Tuning an antibody against a PhzF family protein

The target is a PhzF family phenazine biosynthesis protein from Bacillus wiedmannii. The site is a patch of aromatic side chains around the end of a helix, next to a loop bearing positively charged lysines.

Target sequence: MKYLVIAVNSLSALMSVKRDAQLLQELCENLGVREVQIFTFDTYGEDFDFYTRNLCPREGMEDPACGMGNAAVGAYLAKNYYSKQKCIHLLAEQGMIVKMPCLIELFISKKEKDIELYIGGTGKKVVEGKFFI

The binder is an antibody Fv, the paired variable domains of a heavy and a light chain, numbered here sequentially along each chain.

Starting design: VH: DVQLQESGPSLVKPSQTLSLTCSVTGDSDTDDFWSWIRKFPGNRLEYMGYVDYDGDTEYNPSLKSRISITRDTSKNQYYLDLNSVTTEDTATYYCANEEFEYWGQGTLVTVSA VL: DIVLTQSPATLSVTPGNSVSLSCRASQSVEMALHWYQQKSHESPRLLIKYASRLESGIPSRFSGSGSGTDFTLSINSVETEDFGMYFCQQDYNDDDTFGGGTKLEIK

Co-folded model of the target and the binder:
């Protein structure tokens, strides 16, 4: 299962991205990915590390809290932005565009070639897995 | 709130080892690693490397054969050793926390015969 | 190694005017570009993380923009305390480098 992770430089840019299911499906098929997750370090809340949106090409409505999309962003961040840290704790925002705001907690542990991720929201674990980098 | 202070000799002779200490005070229990950076005459900055809470290190490849960064957790101190120095190692040396939010005041080390 | 090229090397400005400082990366660093101010005889001070995120306690007249290879630090209505050196730094994908700096001086 492959996700395309895209960094965007502001909340305004991220929120202006239009979700067109047909164009997203064509993009995902052309790139060989299942879904697109976009993120920015510009957040609504001061205590959050990033804001994210899942742009699933097959859903009629945008997913307000995508566990696998957040796991993909977490793995991407651990590799490219937090490369020196062995243990990472991040707080993500999602869901404002569909008026269902969510807090998502990420706990990331790096081991040699593996990344272990634990994703939870509102105090519940929703995703647990390993990512290879 | 973390405060860092570099200390060590201000003059080192060529071929000797430059040894510096970074002393950390304040709330340091949340920081995972500590870095050394130097500023040459002419304002060029160079990242040197870091040591993490486990004692693991990574170094700038250009320095890898000469550098050692270590720690003493009981003293909350971090050490830089740079072997076989030349006059080109003359610089102001800084220690910093992860993400370079807090820097020491810097210490000028001159390498001269 | 990713080379960061800052321009201009020196920028003279009258207080009250606005300026923009450029940092160009030799290859994409995405958003992993950070800005520092260093005044004479002081340590570097973090201004902006991730191209555009203003650090706590930094005046709002500072702003950052850009992504990939082209980045800009903007200072609206420069004040006398703003004169000094400005450095960009990147740490994308476990590679740490600094730009050569821009000196902001009074005209």

All structures and binding effects described here are computed predictions, and none has been measured.

In the starting model, light-chain E30, M31, A32, Y50 and Y92 gather around the target's F41, Y76 and Y81, while light-chain N93 and D94 hydrogen-bond to target N80 and S83, respectively. Target K84 forms a salt bridge with light-chain D96 and meets heavy-chain F33, Y47 and Y50. Target K86 pairs with heavy-chain D52, D54 and D56. Each mutant is built on and compared with the current lead, which at first is this design.

Suppose light-chain R53Y + D94Y were introduced. What would happen to binding?

Prediction: It would probably weaken sharply. In the current lead, light-chain R53 only grazes target F41 and D49, while light-chain D94 hydrogen-bonds to target S83. Both charged residues become bulky aromatics, and the mutant cannot be placed reliably on the target, so neither change can be singled out.

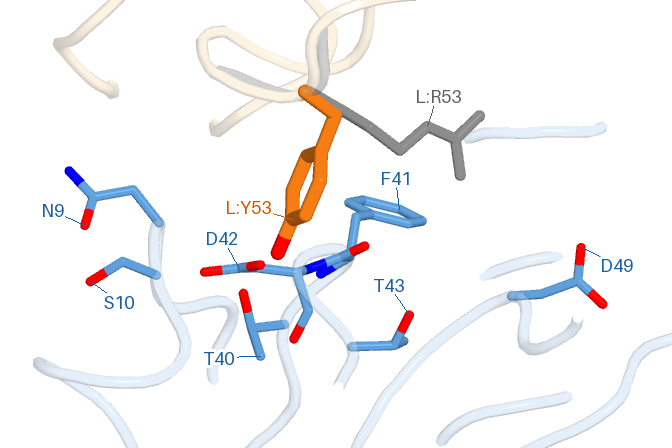
Light-chain R53Y near target F41 and D49, with the old side chain gray, the new one orange and target residues blue. Throughout, dashed lines are the polar contacts of just the one model drawn; the text follows the consensus of the predictions, so the two can differ.

What's the likely effect of light-chain M31T + D94H?

Prediction: Likely a large loss in binding. Light-chain M31 rests against target N9 and F41, and a short, branched threonine may not reach as far. The histidine could also disturb the bonds to target S83. With no dependable model of this complex, both ideas are inferences.

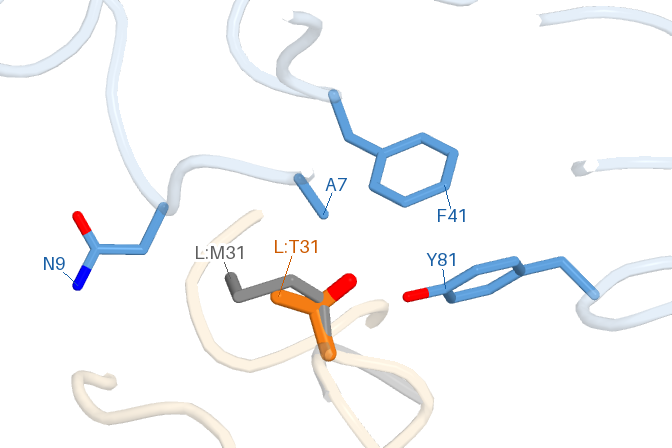
Light-chain M31T with target A7, N9, F41 and Y81.

Would heavy-chain D56Q + light-chain N93H + light-chain D96Q tighten or loosen the grip on the target?

Prediction: Loosen it considerably. The aspartates form salt bridges with target K86 and K84, and neutral glutamine cannot supply that charge attraction. Light-chain N93 bonds to target N80 through its backbone, which histidine could in principle also do. Lost charge is therefore a plausible cause, though no trustworthy bound structure emerges to confirm it.

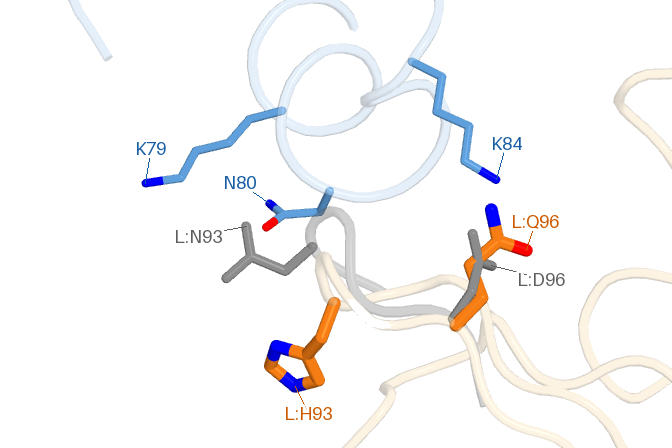
Light-chain N93H + D96Q with target K79, N80 and K84.

Would light-chain R53K + D94Q + D96Q be a gain or a loss for binding?

Prediction: A large loss. Lysine preserves the positive charge at light-chain 53, but the glutamines remove the acids beside target S83 and K84. The antibody's placement becomes uncertain. Giving up the salt bridge to target K84 is again a suspect, although it is not tested alone.

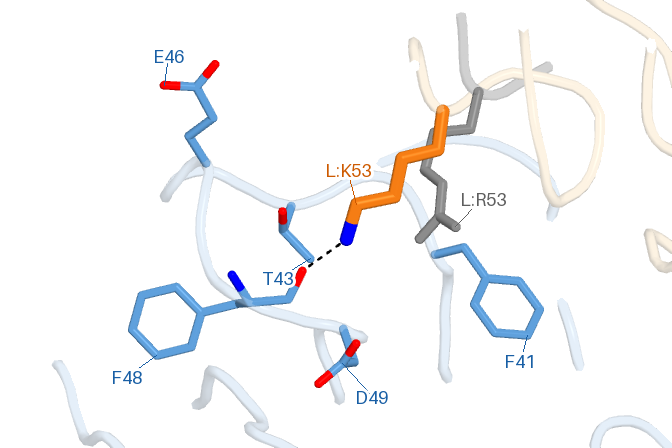
Light-chain R53K with target F41, T43, E46, F48 and D49.

Up, down, or flat: binding after light-chain Y50S + Y92L?

Prediction: Flat. Light-chain Y50 lies against target F41 and Y81, whereas serine only brushes F41. Leucine at light-chain 92 stays against target N80 and Y81 but lacks the hydroxyl that bonds to target Y76. Elsewhere, light-chain D94 loses a hydrogen bond to target S83, while heavy-chain D32 and D56 settle against target Q85 and K86, perhaps compensating. The current lead stays.

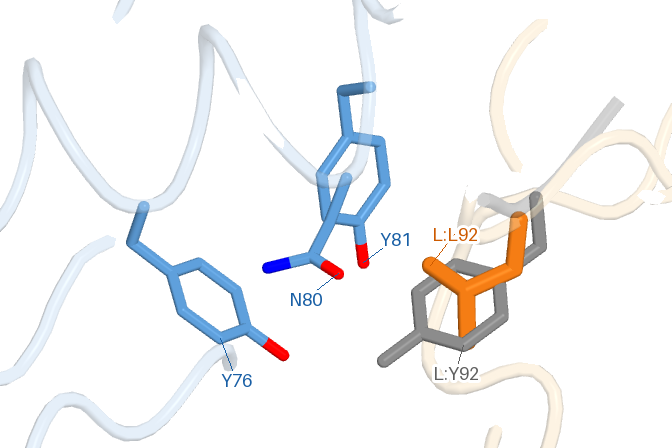
Light-chain Y92L with target Y76, N80 and Y81.

Is heavy-chain D56A + light-chain A32Y harmful or helpful to the complex?

Prediction: Very harmful. Heavy-chain D56A removes a salt bridge to target K86. Light-chain A32 already touches target Y81 with just a methyl side chain, so a tyrosine may not fit. Either could explain why the model finds no convincing way to dock this mutant.

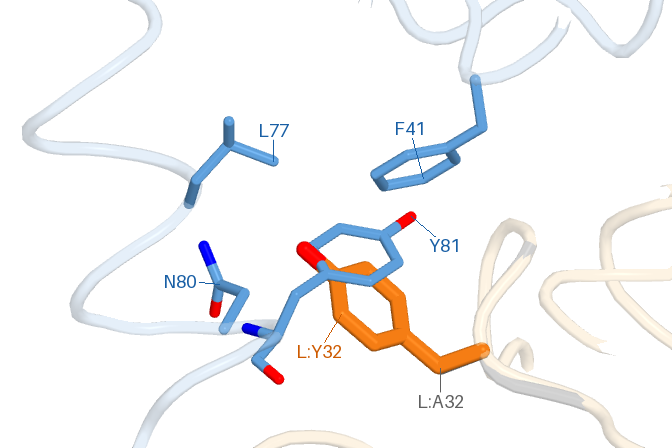
Light-chain A32Y with target F41, L77, N80 and Y81.

Suppose the binder carried heavy-chain F100G + light-chain Y50W + light-chain D96Q. How would binding respond?

Prediction: It would probably weaken a great deal. Target K84 loses its acidic partner, and a larger ring must fit beside target F41 and Y81. Heavy-chain F100 has no lasting contact with the target, but glycine there might loosen the antibody's own structure. The modelled complex is too uncertain to separate these effects.

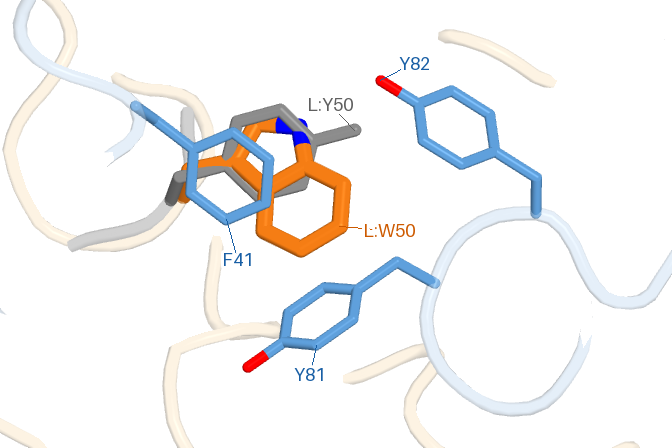
Light-chain Y50W with target F41, Y81 and Y82.

What's the likely effect of heavy-chain D32T + light-chain M31L?

Prediction: Likely a gain in binding. Leucine keeps methionine's contacts with target N9 and F41 and its backbone hydrogen bond to Y81, and now also nestles against target A7, V8 and Y81. Its branched hydrophobic tip seems to suit this largely nonpolar patch. Heavy-chain 32 stays peripheral, grazing target Q85 instead of C87.

Nearby, light-chain R53 gains a hydrogen bond to the backbone of target F41. Light-chain D94 gives up its hold on target S83, and the backbone of light-chain N93 takes over. The contacts point toward the leucine, but the changes are not tested separately. Both are carried forward in the current lead.

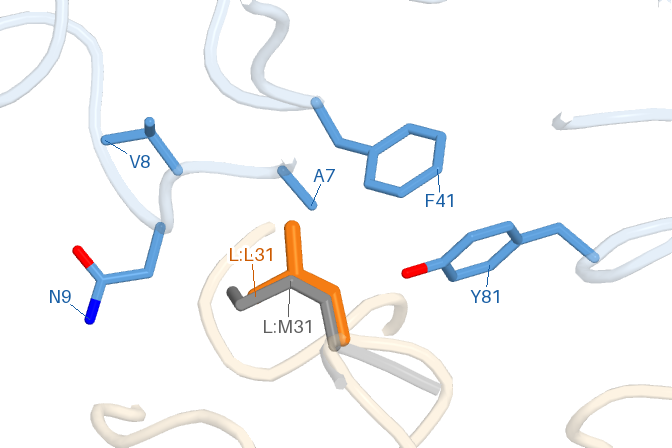
Light-chain M31L with target A7, V8, N9, F41 and Y81.

Would light-chain L31F + R53W tighten or loosen the grip?

Prediction: Loosen it greatly. A rigid phenylalanine may be too large for leucine's place among target A7, F41 and Y81. Light-chain R53 now hydrogen-bonds to the target backbone at F41, F48 and D49, a network that tryptophan is poorly equipped to reproduce. No reliable bound arrangement is found.

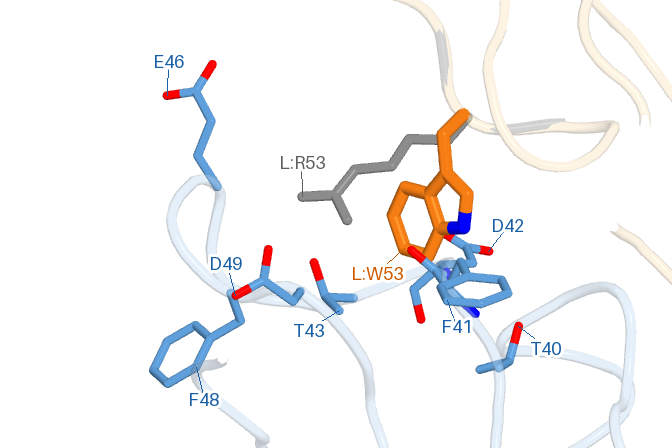
Light-chain R53W with target F41, E46, F48 and D49.

Would heavy-chain Y53S + light-chain N93G be a gain or a loss for binding?

Prediction: A gain. Heavy-chain 53 makes no persistent target contact before or after. Glycine at light-chain 93 keeps the same backbone hydrogen bonds to target N80 and S83, and light-chain Y92 regains its bond to target Y76. Glycine's flexibility may let the loop sit more comfortably, but the contacts do not fully explain the result. Both changes join the current lead.

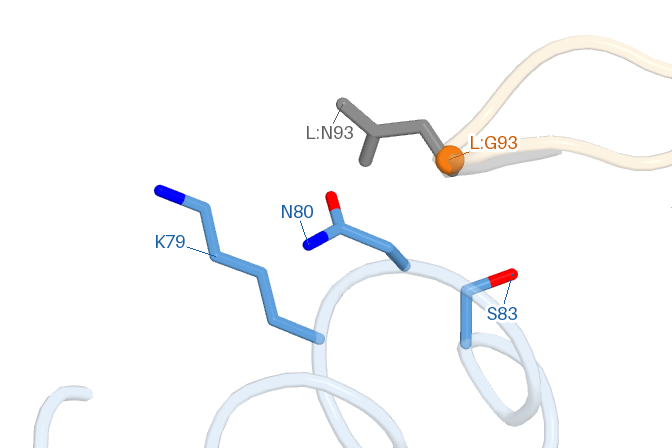
Light-chain N93G with target K79, N80 and S83.

Up, down, or flat: binding after light-chain S52G + D94N?

Prediction: Flat. Glycine drops the hydrogen bond from light-chain S52 to the backbone of target N9, which suggests that this bond contributes little. Light-chain D94 by now only skims target S83, and the similarly shaped asparagine does the same. Neither change is kept.

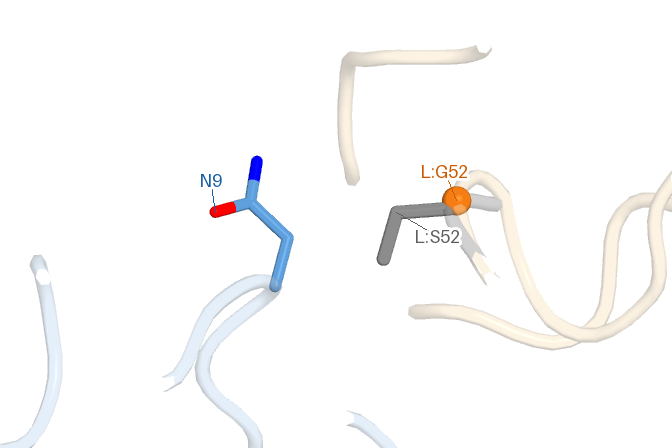
Light-chain S52G with target N9.

Is heavy-chain Y50M + light-chain D91L harmful or helpful to the complex?

Prediction: Neither; roughly neutral. Methionine lies against target K84 as the tyrosine does, so a nonpolar surface along the lysine's carbon chain may be enough. Light-chain 91 has only glancing contact with target N80 and K84, whether as aspartate or leucine. The current lead is unchanged.

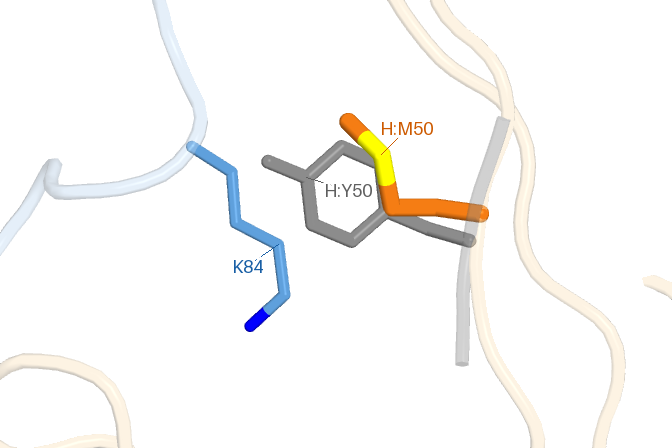
Heavy-chain Y50M with target K84.

Suppose heavy-chain D54G + heavy-chain D56L + light-chain E30I were introduced. What would happen to binding?

Prediction: It would probably fall steeply. The heavy-chain changes strip away much of the acidic cluster around target K86. Isoleucine also cannot make the side-chain hydrogen bonds that light-chain E30 forms with target Y76 and Y81. Separate parts of the interface are disturbed at once, and the model cannot settle on a position for the antibody.

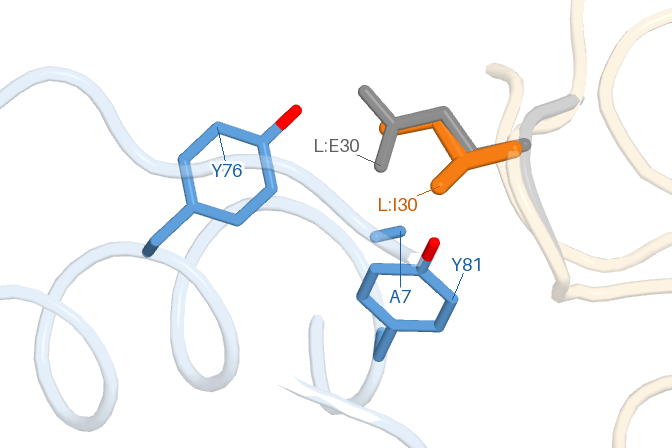
Light-chain E30I with target A7, Y76 and Y81.

What's the likely effect of heavy-chain F33Y + heavy-chain E99N + light-chain D91S?

Prediction: Likely a gain in binding. Tyrosine at heavy-chain 33 keeps a ring against target K84 and Q85. Heavy-chain 99 goes from no stable contact to a light touch on target Q85, while light-chain 91 still brushes target N80 but no longer K84. These small shifts do not explain the gain. Possibly, removing acids that have no salt bridge to the target lowers the cost of shedding water on binding. All three changes enter the current lead.

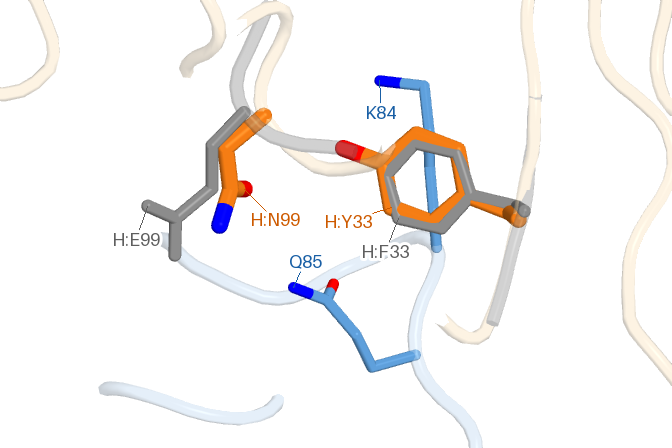
Heavy-chain F33Y + E99N with target K84 and Q85.

Would heavy-chain Y33E + light-chain E30Y tighten or loosen the grip?

Prediction: Loosen it substantially. Glutamate offers target K84 an opposite charge, but it removes the ring that lies against target K84 and Q85. Meanwhile, a bulky tyrosine replaces the carboxylate bonded to target Y76 and Y81. Either might be responsible, since the mutant yields no credible bound structure.

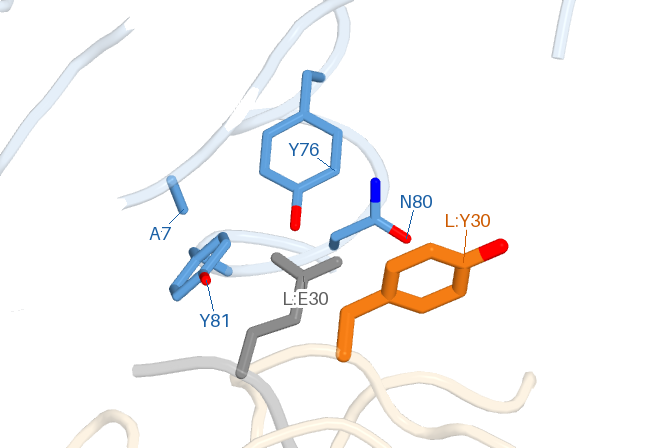
Light-chain E30Y with target A7, Y76, N80 and Y81.

The best design overall combines heavy-chain D32T + F33Y + Y53S + E99N with light-chain M31L + D91S + N93G. It is predicted to bind far better than the starting design, with moderate confidence in the modelled interface.

Final design: VH: DVQLQESGPSLVKPSQTLSLTCSVTGDSDTDTYWSWIRKFPGNRLEYMGYVDSDGDTEYNPSLKSRISITRDTSKNQYYLDLNSVTTEDTATYYCANENFEYWGQGTLVTVSA VL: DIVLTQSPATLSVTPGNSVSLSCRASQSVELALHWYQQKSHESPRLLIKYASRLESGIPSRFSGSGSGTDFTLSINSVETEDFGMYFCQQSYGDDDTFGGGTKLEIK

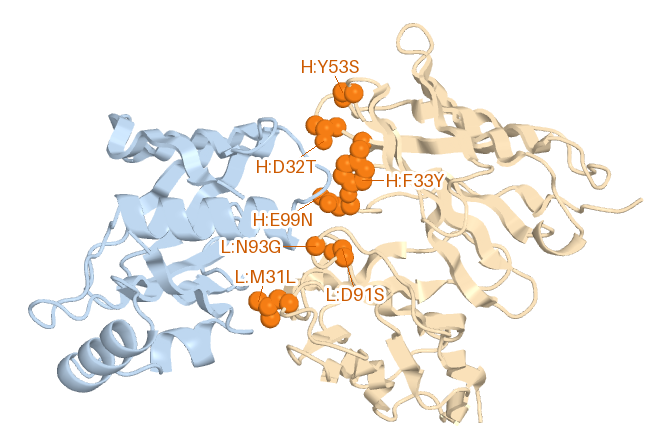
The whole final complex, with the target pale blue, the binder pale orange and side chains that differ from the start as orange spheres.

At the target's aromatic patch, the predictions favor a close fit without extra bulk. That means leucine at light-chain 31 against target A7, V8, N9, F41 and Y81, a small alanine at light-chain 32, and glutamate at light-chain 30 to bond with target Y76 and Y81. Arginine at light-chain 53 reaches the target backbone at F41, E46, F48 and D49, while glycine at light-chain 93 holds target N80 and S83 through its backbone alone.

At the lysine loop, they favor acids for the charges and nonpolar surfaces for the carbon chains. Light-chain D96 pairs with target K84, which is flanked by heavy-chain Y33, Y47 and Y50, and heavy-chain D52, D54 and D56 surround target K86. There appears to be some freedom at heavy-chain 50 and light-chain 52, 91 and 92, and room for a smaller residue at light-chain 50.

The predictions argue against removing the salt-bridging acids, replacing light-chain E30 or R53, or putting large rings at light-chain 30 to 32. Every mutant that does so fares much worse, though each carries other changes too, so the pattern is firmer than the verdict on any single residue.